Designing a nanobody against urease accessory protein UreE

An aspartate on a strand of the target, held by hydrogen bonds from the CDR2 loop of the starting nanobody, was the most distinctive residue of this site. The target was urease accessory protein UreE from Halobacteriales. All structures here were computed, so every effect on binding is a prediction, not a measurement.

Target sequence: MSERVPSDHDAVDTHRVPVEAIGRTGRPRVVLPDEIDLQDGDIVTLALDGDGYEARVETSLDGDRTVTHVADNRRLARERDGENRLTEWVAGADVAVGGSAHLDVVTEGHQYGLRTPGKRVVYTATDAPDSSLSDIASDLDG

Starting nanobody: QVQLVESGGGLVQPGRSLRLSCAASGYDIGFWRVAWYRQAPGKQRELVASITGTGTTDYADSVKGRFTISRDNGKNTVYLQMNSLKPEDTAVYYCNVIAGDYWGQGTQVTVSS

The predicted pose of the binder on its target:
Amino acid sequence: MSERVPSDHDAVDTHRVPVEAIGRTGRPRVVLPDEIDLQDGDIVTLALDGDGYEARVETSLDGDRTVTHVADNRRLARERDGENRLTEWVAGADVAVGGSAHLDVVTEGHQYGLRTPGKRVVYTATDAPDSSLSDIASDLDG
Amino acid sequence: QVQLVESGGGLVQPGRSLRLSCAASGYDIGFWRVAWYRQAPGKQRELVASITGTGTTDYADSVKGRFTISRDNGKNTVYLQMNSLKPEDTAVYYCNVIAGDYWGQGTQVTVSS
């Protein structure tokens, strides 16, 4: 049974986080606040306006913990491969580079959410699915 | 113990419609992007459509305007409405929960006179 947790629930801590442009390409980056106890290389479940994804935490040269790539699964997040859903989200959302977003803590260390300011989402508090074998489906990928 | 079961395939004439279902059990898929893929004999599997947890959709160019992906998170189920079917839509259709790489067994769709 999956727990439903609204973003405005008392149990959800919310932080305002910068959305920055990186380099000449203007790739978006979200800067994590110091209060978020995540380390370089950690993989977390990260919603973008309620849609579930996986993200790898990275440390910038200045020591900031950031997210620059959001992926469809944990392997892609670890490898920073596949479609970058963060870029897609910023392009399609009311979040301007140079502005801010809200970062919700759904489960400390495991599940977080980014949302455009003023948007309410309801999270399904759950573990990320593992890309473990299913009998026939994994054969189809081979 | 996650299971995805596709259904709704069959043999139909060109121009007709089918509605595919992908029912999930053992895991709540409502948070995650779900995709329909298809694979015709001798061809690579190709993405047909995807839908995010909140309902944002994306479609392959070859099916835009003819196919509609939807979801009912209360039933833990994703659908593909396929209208104006063509012989080139003939394939095995699979649903996939991308985050966990969960796949169903597939359902055959055959469009032929």

Numbering runs sequentially along each chain and follows no antibody scheme. At the start, binder residues Thr52, Gly53 and Thr54 gathered around that aspartate, target Asp51. CDR1 lay along target Gly52, Tyr53 and Glu54, and CDR3 reached target Asp72. Each step made one mutation in the parent sequence, the best design up to that point, and was compared with it.

1. Valine was put in place of Ile98, a CDR3 residue that rested against target Asp72. The variant ranked worse and was dropped. It could not be placed reliably on the target, so the idea that the shorter side chain lost useful contact remained a guess.

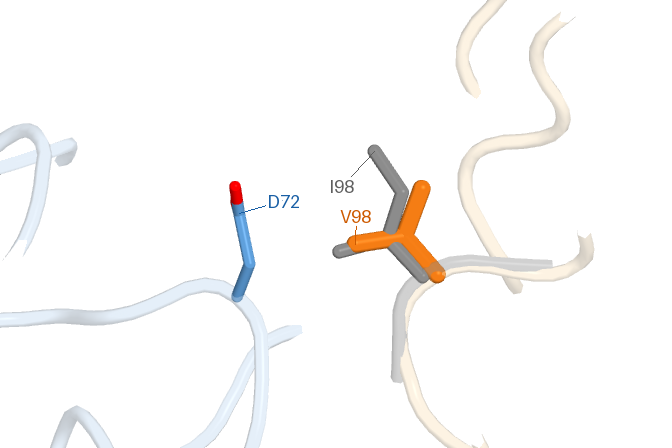
Valine (orange) in place of binder Ile98 (gray), with target Asp72 in blue. Here and below, any dashes link polar atoms that lie close in one sampled model; the text follows the consensus of the predictions, so the two can differ.

2. Proline was tried in place of Ile98, again beside target Asp72. The predicted effect was positive, and this became the parent sequence. Pro98 kept the Asp72 contact and added a backbone hydrogen bond to target Asn73. The binder also shifted, bringing its Phe31 against target Thr126 and its Arg33 against target Arg85. Binder Tyr27 lost its hold on target Asp127 and Pro129, and binder Trp32 also left Pro129. Proline restricts the backbone and may have set CDR3 in a useful shape, though the shift made the cause hard to isolate.

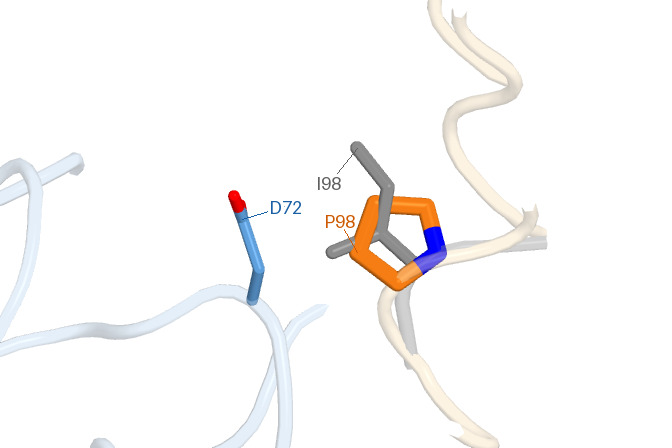
Proline in place of binder Ile98, shown with target Asp72.

3. In CDR2, valine went in place of Thr52, which touched target Asp51 and hydrogen-bonded to it. This came out far behind in the prediction, and threonine stayed. No trustworthy model of the complex emerged. Valine resembles threonine in shape but has no hydroxyl, which suggested that the aspartate needed a polar partner here.

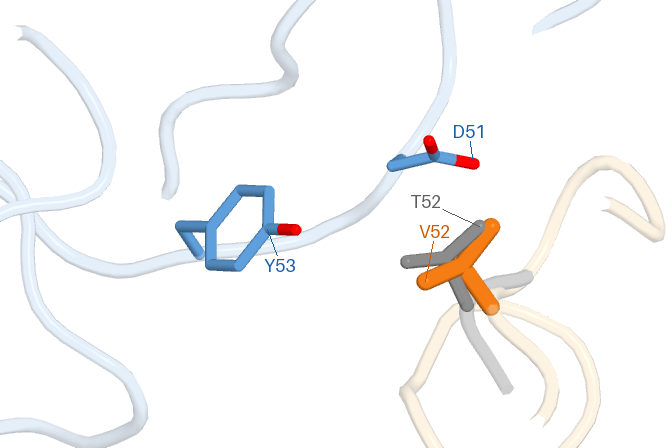
Valine in place of binder Thr52, with target Asp51 and Tyr53.

4. Aspartate was introduced in place of Gly53, whose backbone hydrogen-bonded to target Asp51. The mutation was predicted to be strongly deleterious and was discarded. The binder's position was left uncertain. Repulsion between the carboxylates was one plausible cause, and the loop may also have had little room for a side chain.

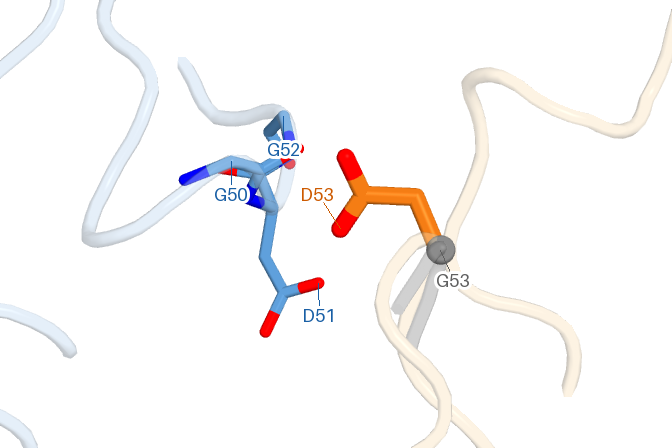
Aspartate in place of binder Gly53, laid onto the parent's pose beside target Gly50, Asp51 and Gly52.

5. In CDR1, glutamine was put in place of Phe31. The phenylalanine lay against target Thr45, Ala47, Gly52, Thr124 and Thr126, and its backbone hydrogen-bonded to that of Gly52. The variant outperformed the parent sequence in silico and replaced it. Gln31 kept only the backbone bond, and binder Arg33 lost its close contact with target Arg85. These losses did not explain the gain, although a flexible polar side chain may have suited this spot better than a ring.

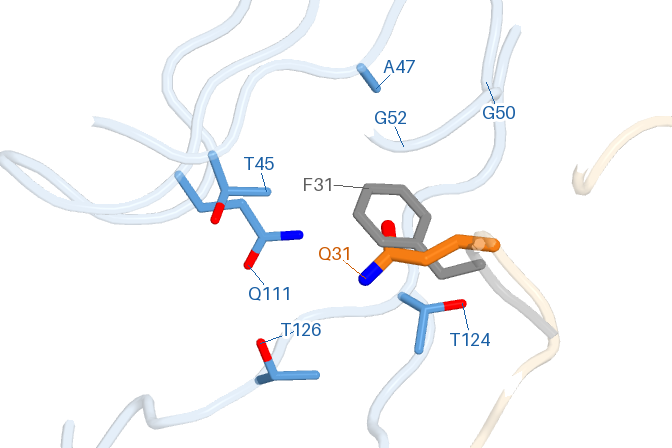
Glutamine in place of binder Phe31, among target residues including Thr45, Ala47, Gly52, Thr124 and Thr126.

6. Histidine went in place of Ala99, a CDR3 residue that only grazed target Asp72 and Asn73. The design ranked better, and His99 joined Pro98 and Gln31 in the parent sequence. The histidine leaned on target Glu54 and hydrogen-bonded to it. Binder Arg33 regained its contact with target Arg85, while binder Asp28 lost a hydrogen bond to target Ser2. The likely benefit was a polar ring that reached an acidic group alanine could not.

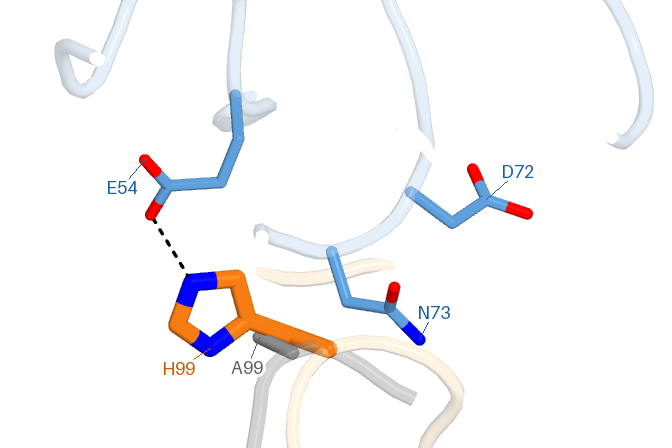
Histidine in place of binder Ala99, with target Glu54, Asp72 and Asn73.

7. Aspartate in place of Gly53 was tried on the updated parent sequence, where the glycine backbone still bonded to target Asp51. It again ranked far worse and was dropped. As before, no dependable binding geometry was found. The changes in CDR1 and CDR3 had apparently done nothing to make CDR2 accept an acidic side chain here.

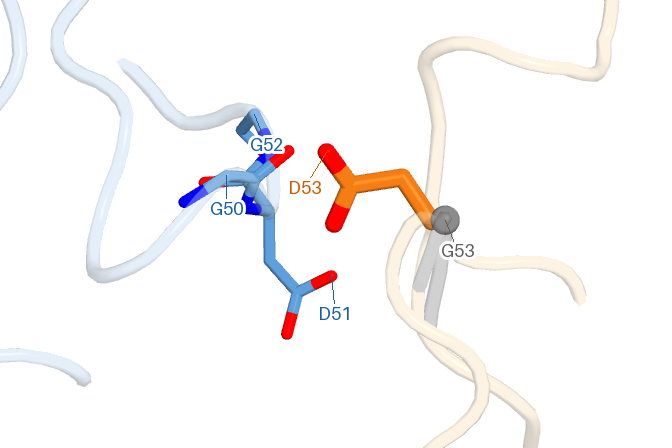
Aspartate in place of binder Gly53, overlaid on the updated parent's pose with target Gly50, Asp51 and Gly52.

8. Glutamine was put in place of Pro98, which sat against target Asp72 and made a backbone hydrogen bond to target Asn73. The predicted effect was negative, so proline remained. Gln98 made the same contacts, which therefore could not account for the difference. Together with the isoleucine and valine results, this hinted that proline's value lay in shaping the loop.

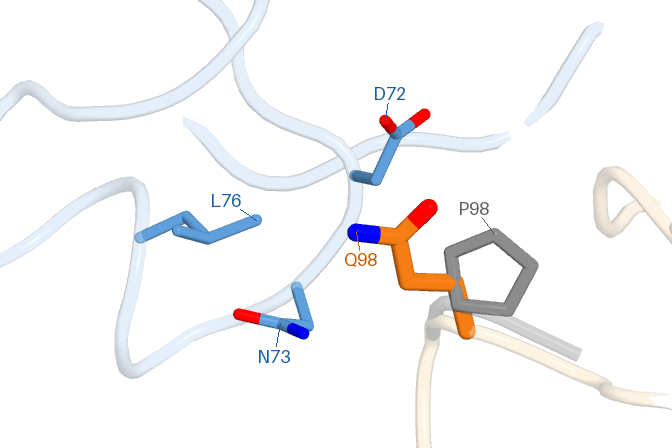
Glutamine in place of binder Pro98, with target Asp72, Asn73 and Leu76.

9. Lysine went in place of Thr56, a CDR2 residue in marginal contact with target Asp51. The mutation was predicted to be roughly neutral and was not carried forward. Lys56 did form a salt bridge with Asp51. The cost of ordering a long side chain and stripping water from the charges may have cancelled the attraction.

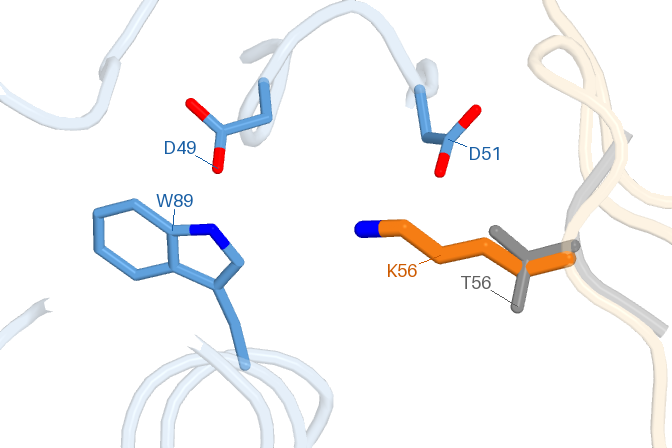
Lysine in place of binder Thr56, with target Asp49, Asp51 and Trp89.

10. Glutamine was tried in place of Arg33 in CDR1. The arginine hydrogen-bonded to target Tyr53, formed salt bridges with target Asp72 and Glu88, and lay against target Arg85 despite their like charges. The variant underperformed in silico, and arginine was kept. Gln33 merely brushed Asp72 and Arg85. Losing the salt bridges and hydrogen bond probably outweighed any relief from repulsion.

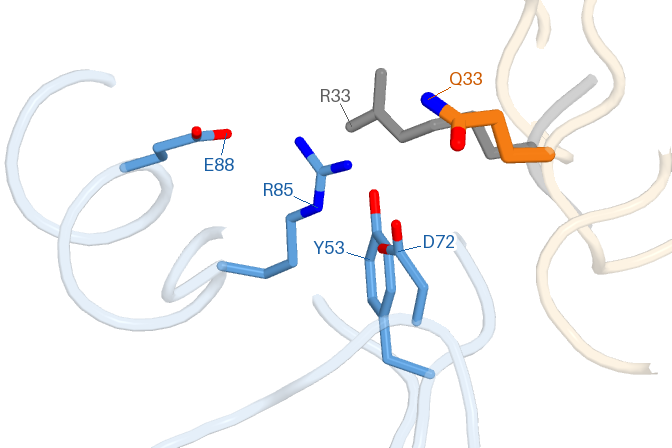
Glutamine in place of binder Arg33, with target Tyr53, Asp72, Arg85 and Glu88.

11. Tyrosine was put in place of Gln31, which met the target through a backbone hydrogen bond to Gly52. This came out behind in the prediction, leaving the parent sequence unchanged. Tyr31 preserved that bond, pressed against target Gly52, Tyr123, Thr124 and Thr126, and hydrogen-bonded to target Gln111. The contacts again failed to explain the ranking: both aromatic residues tried here touched more of the target than glutamine did, yet both ranked below it.

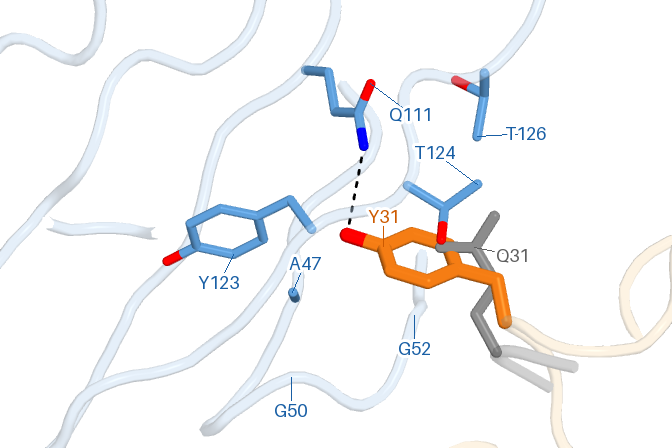
Tyrosine in place of binder Gln31, among target residues including Gly52, Gln111, Tyr123, Thr124 and Thr126.

12. Valine went in place of Trp32, a CDR1 residue that lay over target Gly52 and Tyr53. The predicted effect was strongly negative, and the mutation was rejected. Val32 hardly reached target Asp51 and Gly52. Binder Gln31 gained hydrogen bonds to target Thr124 and the backbone of target Val122, and binder His99 met target Gly52. In CDR2, however, Thr52 no longer nestled against target Asp51, and Thr54 lost its contact with target Gly50 and a hydrogen bond to Asp51. The large indole seemed both to cover the strand and to help keep CDR2 seated.

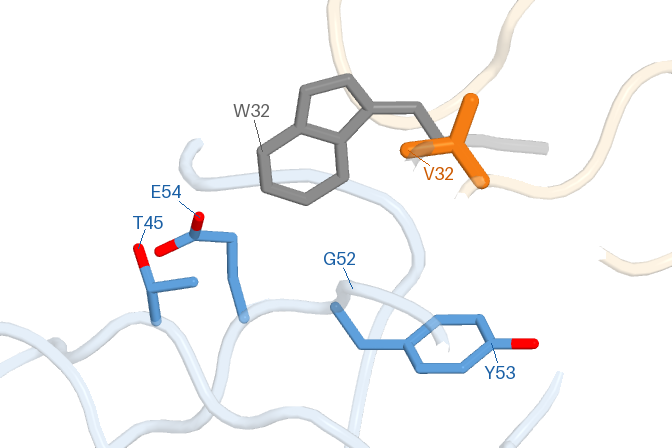
Valine in place of binder Trp32, with target Thr45, Gly52, Tyr53 and Glu54.

13. Lysine was introduced in place of Arg33, the binder's partner for target Tyr53, Asp72 and Glu88 and a neighbor of target Arg85. The design ranked worse and was set aside. Lys33 lost the hydrogen bond and salt bridges while staying near the like charge of Arg85. Positive charge alone was evidently not enough, and the reach and broad bonding surface of arginine's guanidinium group probably mattered.

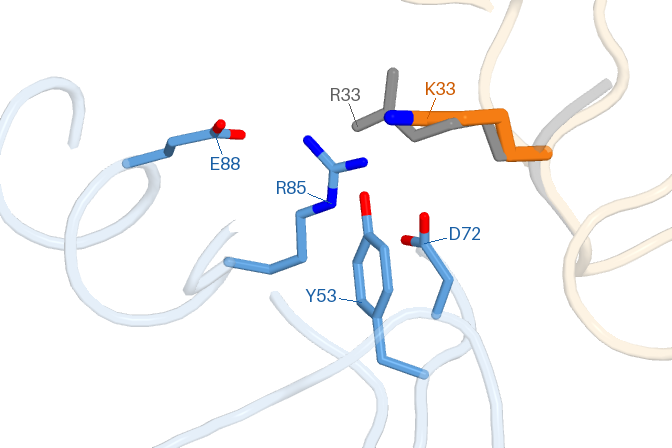
Lysine in place of binder Arg33, with target Tyr53, Asp72, Arg85 and Glu88.

14. Isoleucine was put in place of Gly53, the CDR2 residue bonded through its backbone to target Asp51. It underperformed by a wide margin in silico, so glycine stayed. Ile53 touched Asp51, but the backbone bond was gone. Since acidic and hydrophobic replacements both fared badly, the position likely depended on glycine's small size or backbone freedom.

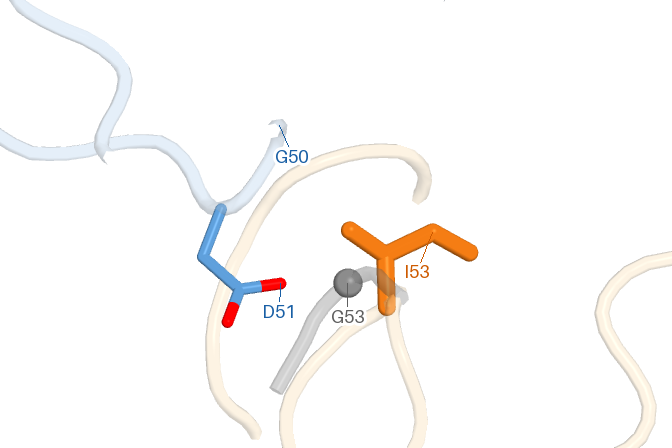
Isoleucine in place of binder Gly53, with target Gly50 and Asp51.

15. Tyrosine was tried in place of Trp32, which covered target Gly52 and Tyr53. The mutation was predicted to be deleterious, and tryptophan was retained. Tyr32 still contacted Gly52 but lost Tyr53. The penalty was smaller than with valine, consistent with a smaller ring doing part of the indole's job.

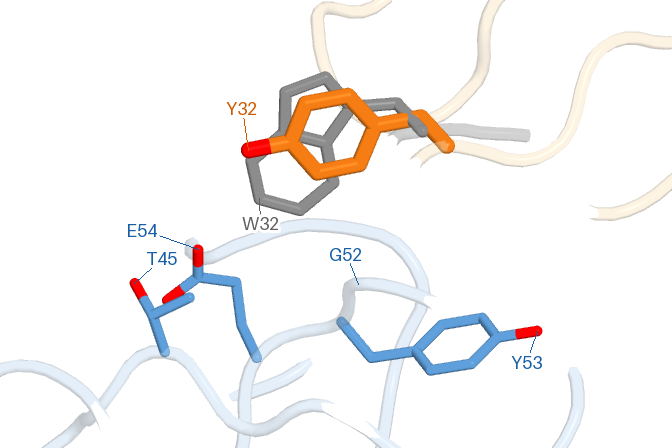
Tyrosine in place of binder Trp32, with target Thr45, Gly52, Tyr53 and Glu54.

The best design overall came from step 6, with glutamine in place of Phe31, proline in place of Ile98 and histidine in place of Ala99. It ranked far better than the starting nanobody, and its interface was predicted with confidence.

Final sequence: QVQLVESGGGLVQPGRSLRLSCAASGYDIGQWRVAWYRQAPGKQRELVASITGTGTTDYADSVKGRFTISRDNGKNTVYLQMNSLKPEDTAVYYCNVPHGDYWGQGTQVTVSS

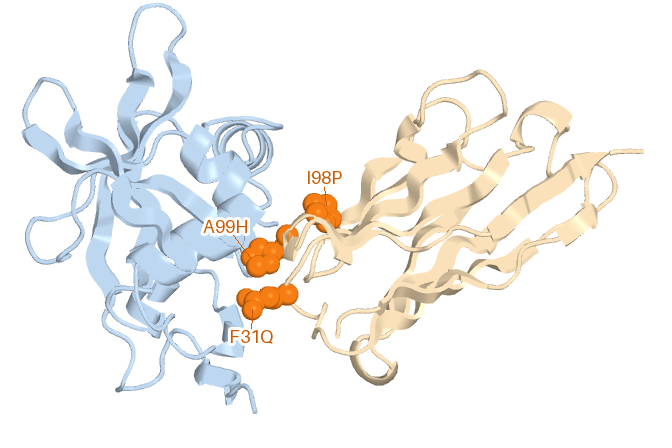
The whole final complex, with the target pale blue, the binder pale orange and the side chains that differ from the start as orange spheres.

Against this target, the predictions favored a compact, polar CDR2 around target Asp51, with a hydroxyl at binder position 52 and glycine at 53. Binder Thr54 also bonded to that aspartate but was never varied. In CDR1, they favored glutamine at 31, with its backbone paired to target Gly52, a broad tryptophan at 32 over target Gly52 and Tyr53, and arginine at 33 to bridge target Asp72 and Glu88. In CDR3, they favored a rigid proline at 98 beside target Asp72 and Asn73, and a hydrogen-bonding histidine at 99 for target Glu54. Binder changes to avoid were an aromatic ring at 31, a smaller residue at 32, lysine or glutamine at 33, loss of the hydroxyl at 52, an acidic or bulky side chain at 53, and giving up the proline at 98. Extra contacts alone, even a salt bridge from binder position 56, did not ensure better predicted binding.